# Recognition of a DUF6876 protein by a nanobody

The starting design is a 125-residue nanobody modelled against a DUF6876 domain-containing protein from Methylotenera sp. All structures and outcomes here are computed predictions, untested by experiment.

Target sequence: MTLQEDLKQFTGTEHWHPFWLGTMHYTDGVKHFANTAGAYWFLDIVGTEVAELQADNPFISVELTVKDMKANIKATDGNGNTLWTRYIEFTDCPDGVYSFYLIDKVFLLTSEY

Starting design: QVQLVETGGGLVQTGGSLRLSCKASGRTSGIAWYGWFRQAPGKERDFVAKISSYLGRTTYADSVKGRFTISRDNASNMVYLLMNNLKPEDTAVYYCAAGTTPFRGLNEPKTFAYWGQGTQVTVSS

Structure prediction before any mutation:
């Protein structure tokens, strides 16, 4: 089972994990992603740079694209407008496209909404 | 800060149809789900259906699947519950609800912060 297939099995969360800065919470599914992919750096970026956008944007779609040890992070509103992007020069996160929502300061997998 | 007002309740015969409406007003921008619950006399408030505000995804209680349809008009902030093939067991006060908790799998009343006054639906034999 690929990591992307594994993530689709999460439909909600038992625990609300606080981000250390207090700007958001994240789900068991997001925690599972961060642990499995070695991607807590991604949560740090979302919690420090994307979460502040929530005040003006109640629904944010976040996409992490990983290819050949490089990544792009793109945050959009629900209307396809780009809110924020960032390029990551190096990561050992597995190749793939990983999709998330940030809703009411909760960072969750798309399967959980 | 979110106000919900239900309309459309009434008396209907078994096998009939009824459409409930809920007008949402106020600070609705943070609402992740709109839903319908119902409460029969002497019973707890039970989940009926919900629709996600941002994506239009729907979830139904098993007892109403195939008979009830929840929908939403984003422009008017109206939430509807179309109830077909009504049964006496559907008799209850129906409540519109709204919540900021985004999770698809959480259908308990406590996950909804805002409630309407309720509208009575009575299904006669």
């Amino acid at each position: 089972m690929t990591l992307q297939e594994d993530l689709k099995q999460f439909t909600g969360t038992e625990h609300w994990h606080p981000f250390w800065l207090g700007t958001m919470h994240y789900t068991d599914g997001v925690k599972h992603f961060a642990n499995t992919a070695g991607a807590y750096w991604f949560l740090d970026i979302v919690g420090t740079e994307v979460a502040e956008l929530q005040a003006d944007n109640p629904f944010i779609s976040v996409e992490l694209t990983v290819k050949d040890m490089k990544a792009n992070i793109k945050a959009t509103d629900g209307n396809g407008n780009t809110l924020w992007t960032r390029y990551i020069e190096f990561t050992d996160c597995p190749d793939g496209v990983y999709s998330f929502y940030l809703i009411d300061k909760v960072f969750l997998l798309t399967s959980e909404y | 800060q979110v106000q919900l007002v239900e309309t459309g309740g009434g008396l209907v015969q078994t096998g009939g149809s009824l459409r409930l409406s809920c007008k949402a007003s106020g600070r609705t921008s943070g609402i992740a789900w709109y839903g319908w619950f119902r409460q029969a006399p002497g019973k707890e408030r039970d989940f009926v259906a919900k629709i996600s505000s941002y994506l239009g995804r729907t979830t139904y209680a098993d007892s109403v699947k195939g008979r009830f349809t929840i929908s939403r008009d984003n422009a008017s902030n109206m939430v509807y519950l179309l109830m077909n093939n009504l049964k006496p067991e559907d008799t209850a006060v129906y409540y519109c609800a709204a919540g900021t908790t985004p999770f698809r799998g959480l259908n308990e009343p406590k996950t909804f912060a805002y409630w309407g006054q309720g509208t009575q639906v009575t299904v006669s034999s």

All three binding loops meet at the target's C-terminal residue, Tyr113. CDR1 contributes Ala32 and Trp33, CDR2 extends onto target Pro58, Phe59 and Tyr101, and CDR3 spreads from target Ile103, Val106 and Leu108 to target Thr13 and Trp16. Numbering is sequential along each chain, and residues not marked as the target's belong to the nanobody. Each variant is built from and compared with the parent, the best design so far.

1. Ser52 to Gly and Tyr54 to Ile alter two neighbours of target Tyr113, with Tyr54 also covering target Pro58 and Phe59. Predicted affinity is much lower. No reliable pose emerges, so lost ring packing and a looser loop are only possible explanations.

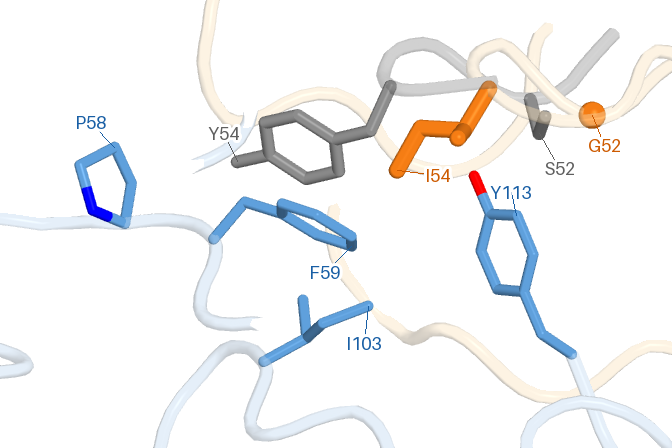
Tyr54 to Ile and Ser52 to Gly near target Pro58, Phe59 and Tyr113, with old side chains gray, new ones orange and target residues blue. The close-ups each come from a single predicted structure, whose polar contacts are dashed; the text follows the consensus of the predictions, so the two can differ.

2. This variant combines Tyr54 to Phe, Leu55 to Ile and Phe103 to Leu. Tyr54 and Leu55 share target Phe59 and Tyr113, while Phe103 spans a patch including target Trp16, Val106 and Leu108. It comes out ahead in the prediction and becomes the parent. Phe54 adds target Ile103, Ile55 keeps the same partners, and Leu103 meets target Thr13, Trp16 and Glu112. Dropping the hydroxyl at 54 may suit its nonpolar surroundings, though no change can be credited alone.

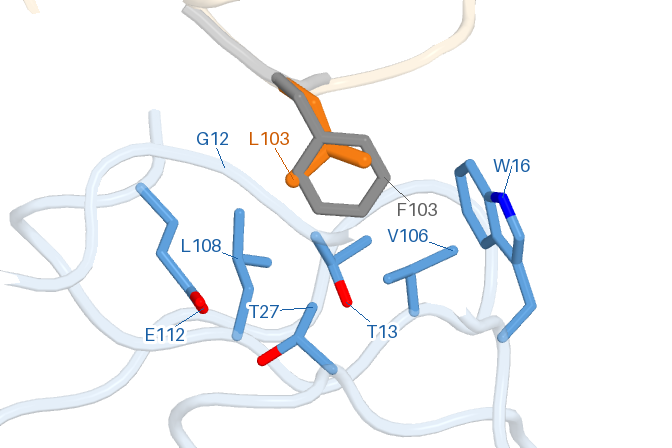
Phe103 to Leu among target Thr13, Trp16, Val106, Leu108 and Glu112.

3. Leu103 to Arg removes the leucine beside target Trp16, and Arg104 to Leu replaces a residue hydrogen-bonded to the backbone of target Ser111 and Glu112. The pair is expected to hurt greatly. The nanobody shifts, Arg103 finds no stable partner, Leu104 moves to target Thr13 and Leu108, and Pro102 leaves target Leu108 and Tyr113. A charge may be poorly accommodated where leucine sat.

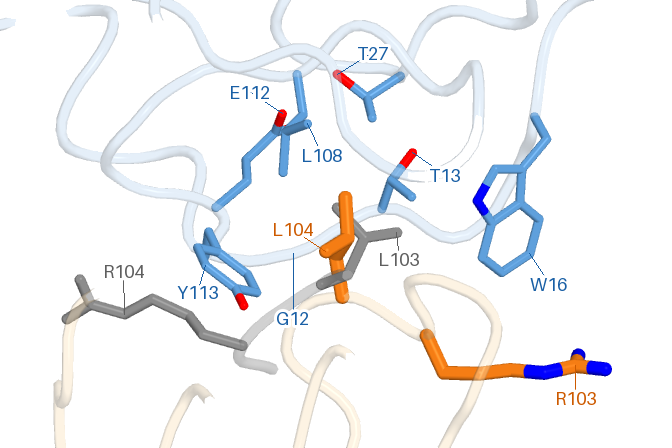
Arg104 to Leu and Leu103 to Arg near target Thr13, Trp16 and Glu112, with the old binder superimposed on the new pose.

4. Gly105 to His and Leu106 to Val change residues that only graze target Thr11 and Trp16, respectively. Predicted affinity is higher, and both changes carry forward. His105 rests against target Gly12 and Thr13, hydrogen-bonding to the latter's backbone, while Val106 makes no lasting contact. Thr100 gains a hydrogen bond to target Asp104. Histidine plausibly supplies a polar contact beyond glycine's reach, although valine could contribute indirectly.

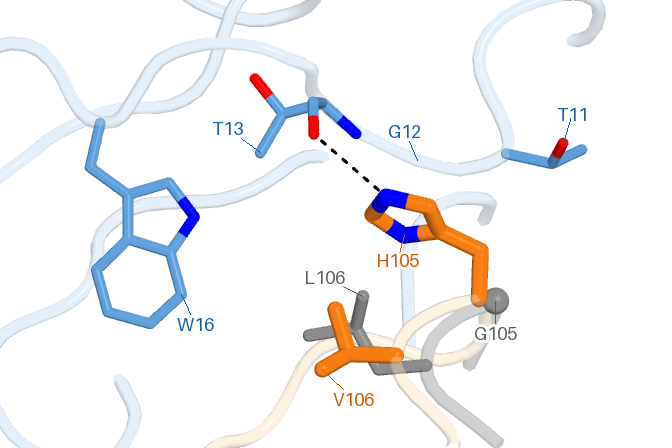
Gly105 to His and Leu106 to Val beside target Thr11, Gly12, Thr13 and Trp16.

5. Ala32 to Lys, Phe54 to Ile and Leu103 to Tyr involve all three loops. Ala32 and Phe54 touch target Tyr113, and Leu103 touches target Thr13 and Trp16. The variant falls far behind in the prediction. It cannot be placed with confidence, leaving crowding at 32 or 103 and the missing ring at 54 as conjectures.

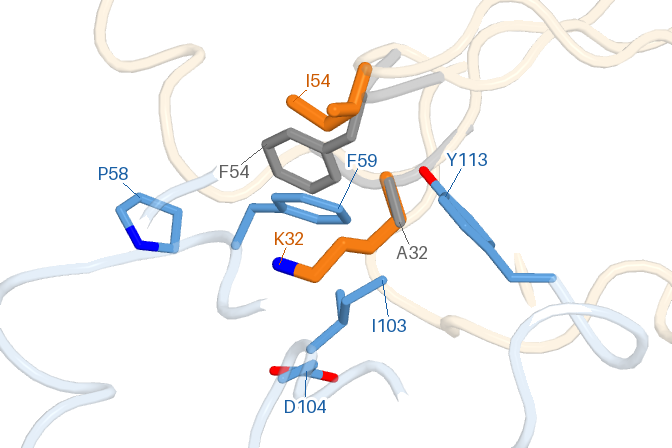
Phe54 to Ile and Ala32 to Lys, superimposed on the parent's pose, near target Phe59, Asp104 and Tyr113.

6. Phe54 to Tyr restores a hydroxyl beside target Phe59 and Ile103, while Leu103 to Thr shortens the side chain on target Thr13 and Trp16. Predicted affinity is far lower. Tyr54 keeps the ring's contacts, but Thr103 loses target Trp16, and the hydrogen bonds from Thr100 and His105 disappear. This suggests a less well seated CDR3.

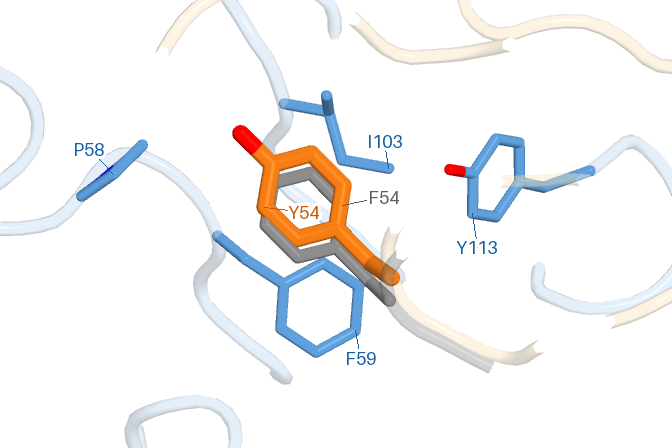
Phe54 to Tyr among target Pro58, Phe59, Ile103 and Tyr113.

7. Phe54 to Trp enlarges the ring against target Pro58, Phe59, Ile103 and Tyr113, and Thr101 to Ser trims a neighbour of target Trp16. Together they are expected to help, and this variant becomes the parent. Trp54 keeps the same partners, while Ser101 merely brushes target Asp104. Ser53 gains a backbone hydrogen bond to target Tyr113 and Arg104 settles against target Glu112, though Ile55 leaves target Phe59. The broader indole may fill the site better, but its effect is not isolated.

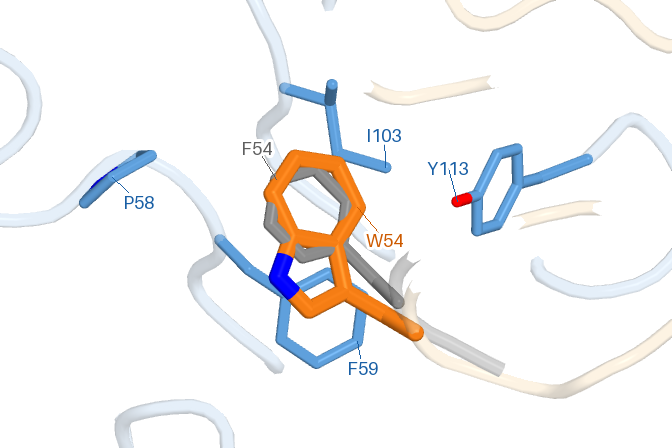
Phe54 to Trp among target Pro58, Phe59, Ile103 and Tyr113.

8. Trp54 to Phe, Ile55 to Leu and Arg57 to Lys are conservative changes to residues that all lie against target Tyr113. The variant comes out behind in the prediction. Phe54 keeps its partners and Leu55 adds target Phe59. Lys57 still bonds to the backbone of target Thr110 and Tyr113 but loses the tyrosine packing, and Ser53 loses its hydrogen bond. The broad, flat indole and guanidinium groups may enclose the terminus better.

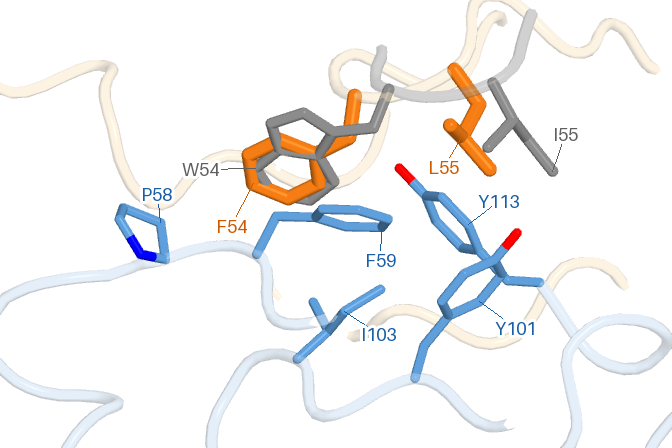
Trp54 to Phe and Ile55 to Leu beside target Phe59, Tyr101 and Tyr113.

9. Ser53 to Gly alters a residue bonded to target Tyr113, and Pro102 to Leu one nestled against target Ile103, Val106, Leu108 and Tyr113. Predicted affinity drops sharply. Leu102 retains those partners, but the hydrogen bonds from 53 and Thr100 go, while Ser52 gains one. Both changes free the backbone, which may make the bound shape costlier to adopt.

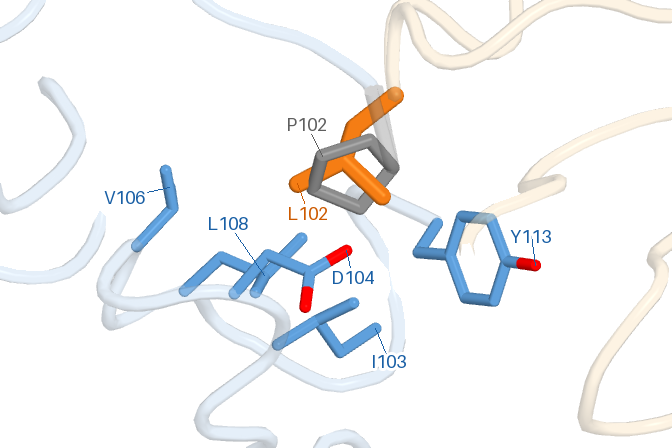
Pro102 to Leu against target Ile103, Val106, Leu108 and Tyr113.

10. Trp54 to Tyr accompanies Leu103 to Phe and His105 to Asn. The old residues' partners include target Ile103, Glu112 and Thr13, respectively. The combination is expected to hurt badly. Each of those contacts is lost, although Phe103 reaches target Thr27, Val106 and Leu108, and Asn105 bonds to the backbone of target Thr11. Wider coverage at 103 apparently fails to offset the losses.

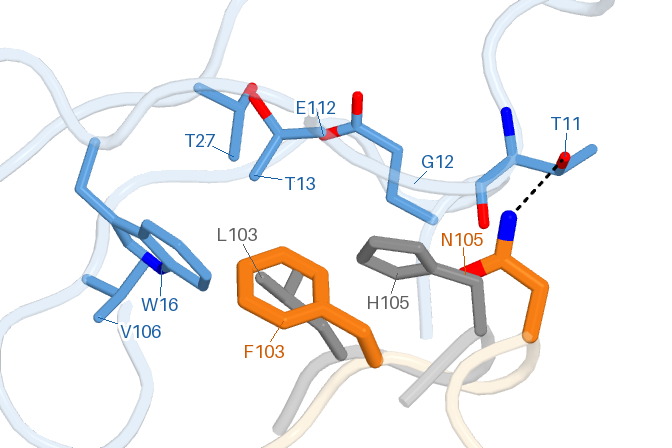
Leu103 to Phe and His105 to Asn near target Thr11, Thr13, Trp16 and Val106.

11. Ser29 to Asp adds charge at a glancing contact with target Pro58, and Ser52 to Thr adds a methyl group against target Tyr113. The prediction puts this variant far behind, with no dependable pose. Contacts cannot explain the result, though the loss with Gly52 as well hints that serine's size matters.

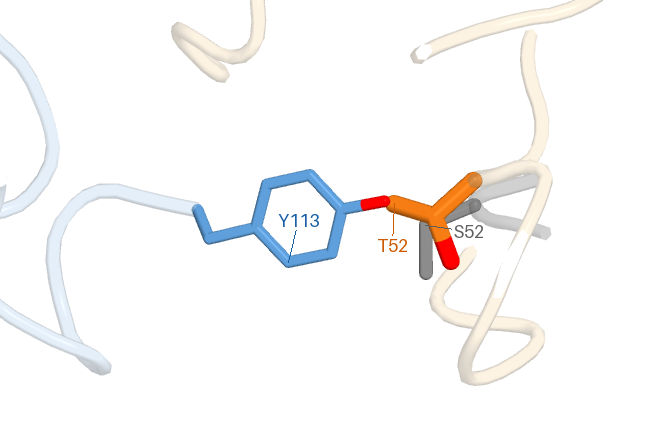
Ser52 to Thr beside target Tyr113.

12. Ala32 to Gln and Pro102 to Phe enlarge two residues flanking target Tyr113. Predicted affinity is much lower. Gln32 gains a hydrogen bond to target Asp104, but Ser53, Trp54 and Thr100 lose theirs, and Phe102 misses target Leu108. The added bulk probably disturbs the fit around the terminus.

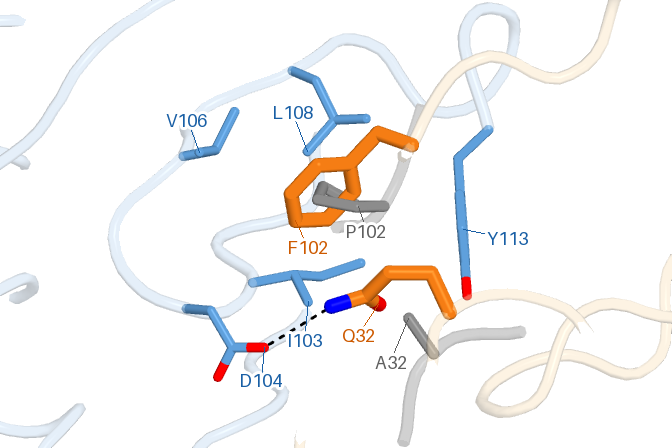
Pro102 to Phe and Ala32 to Gln near target Asp104, Leu108 and Tyr113.

13. Trp54 to Leu removes the ring spanning target Pro58, Phe59 and Ile103, while Thr100 to Lys replaces the hydrogen-bond partner of target Asp104. These changes are expected to hurt considerably. Leu54 gains target Tyr101 but loses target Pro58 and Ile103, and Lys100 scarcely meets the aspartate despite its opposite charge. Leucine may be too small and lysine too long.

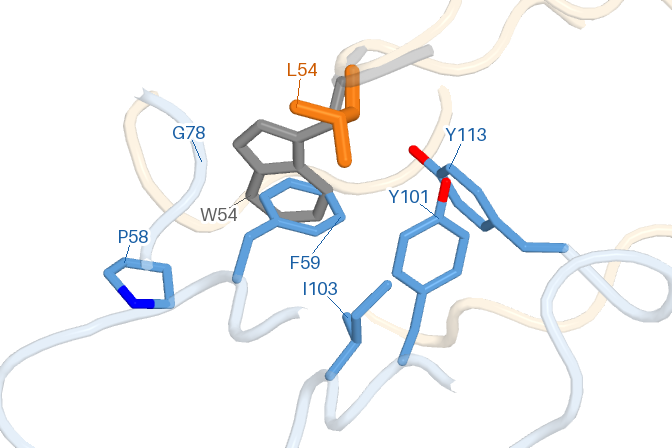
Trp54 to Leu among target Pro58, Phe59, Tyr101, Ile103 and Tyr113.

14. Leu103 to Val and Arg104 to Lys preserve the character of two residues touching target Glu112. The variant finishes far behind in the prediction. Lys104 keeps arginine's contacts, Val103 trades target Glu112 for target Gly12, and Thr100 loses its hydrogen bond. These modest differences do not readily explain so large a loss.

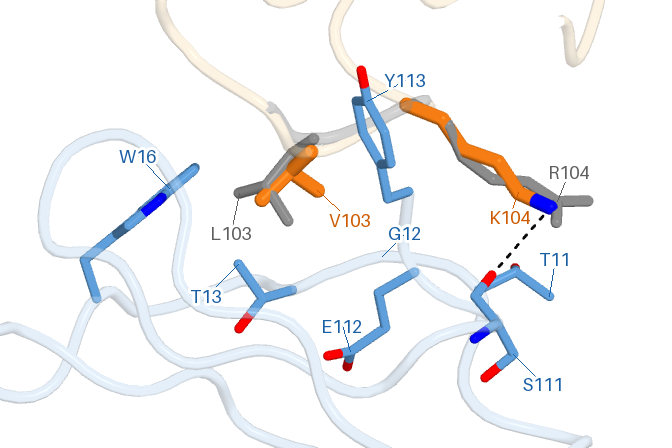
Leu103 to Val and Arg104 to Lys near target Thr13, Trp16, Ser111 and Glu112.

15. Trp54 to Tyr and Pro102 to Phe change residues that share target Ile103 and Tyr113. Predicted affinity falls steeply. Tyr54 loses target Pro58, Phe102 loses target Leu108, and the backbone hydrogen bonds from 53 and 54 vanish. The resemblance to variant 12 suggests that Phe102 displaces CDR2.

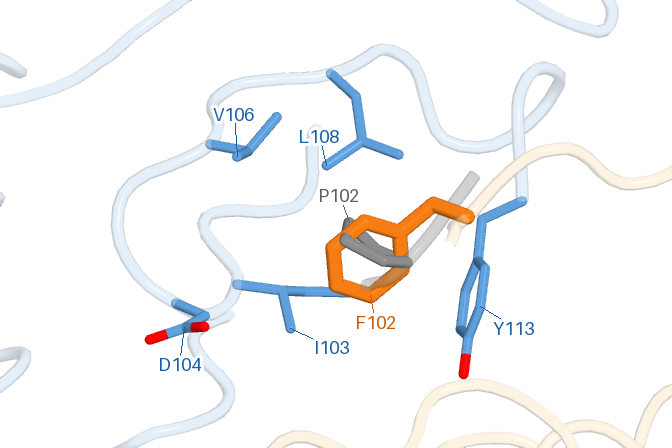
Pro102 to Phe against target Ile103, Val106, Leu108 and Tyr113.

16. Ile55 to Trp adds bulk beside target Tyr101 and Tyr113, and Leu103 to Ile moves a branch point beside target Thr13, Trp16 and Glu112. The variant comes out far behind in the prediction. Its pose is uncertain, so a steric mismatch at either site remains a guess.

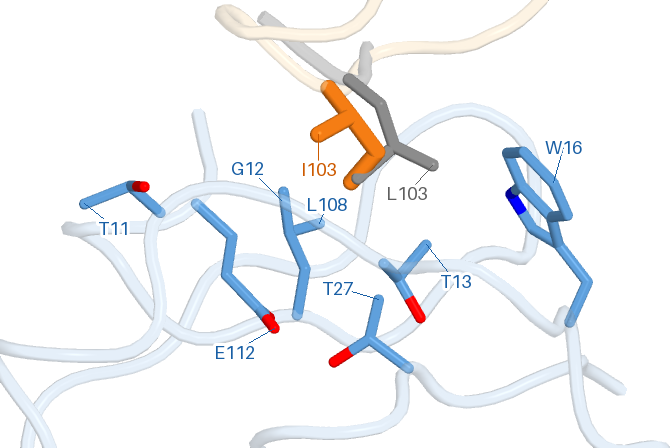
Leu103 to Ile near target Thr13, Trp16 and Glu112.

The best design is variant 7, with a confidently modelled interface and far higher predicted affinity than the start. It carries Tyr54 to Trp, Leu55 to Ile, Thr101 to Ser, Phe103 to Leu, Gly105 to His and Leu106 to Val.

Final design: QVQLVETGGGLVQTGGSLRLSCKASGRTSGIAWYGWFRQAPGKERDFVAKISSWIGRTTYADSVKGRFTISRDNASNMVYLLMNNLKPEDTAVYYCAAGTSPLRHVNEPKTFAYWGQGTQVTVSS

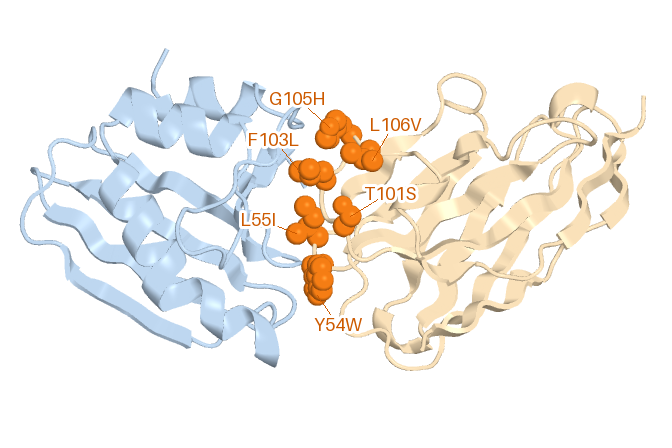
The final complex, with the target pale blue, the nanobody pale orange and side chains that differ from the start as orange spheres.

The predictions favor a binder that encloses target Tyr113 and hydrogen-bonds to the nearby backbone, although every preference is inferred from changes made in combination. Around that tyrosine they favor small residues at 32, 52 and 53, the retained Trp33, a broad aromatic ring at 54, a medium aliphatic chain at 55 and arginine at 57. In CDR3 they favor Thr100 for target Asp104, compact Pro102 on the hydrophobic strands, Leu103 beside target Trp16, Arg104 along target Ser111 and Glu112, and His105 at target Thr13. They disfavor variants with an aliphatic residue at 54, glycine at 52 or 53, extra bulk at 32, 52, 55 or 102, or any of the tested replacements for Leu103, even close relatives.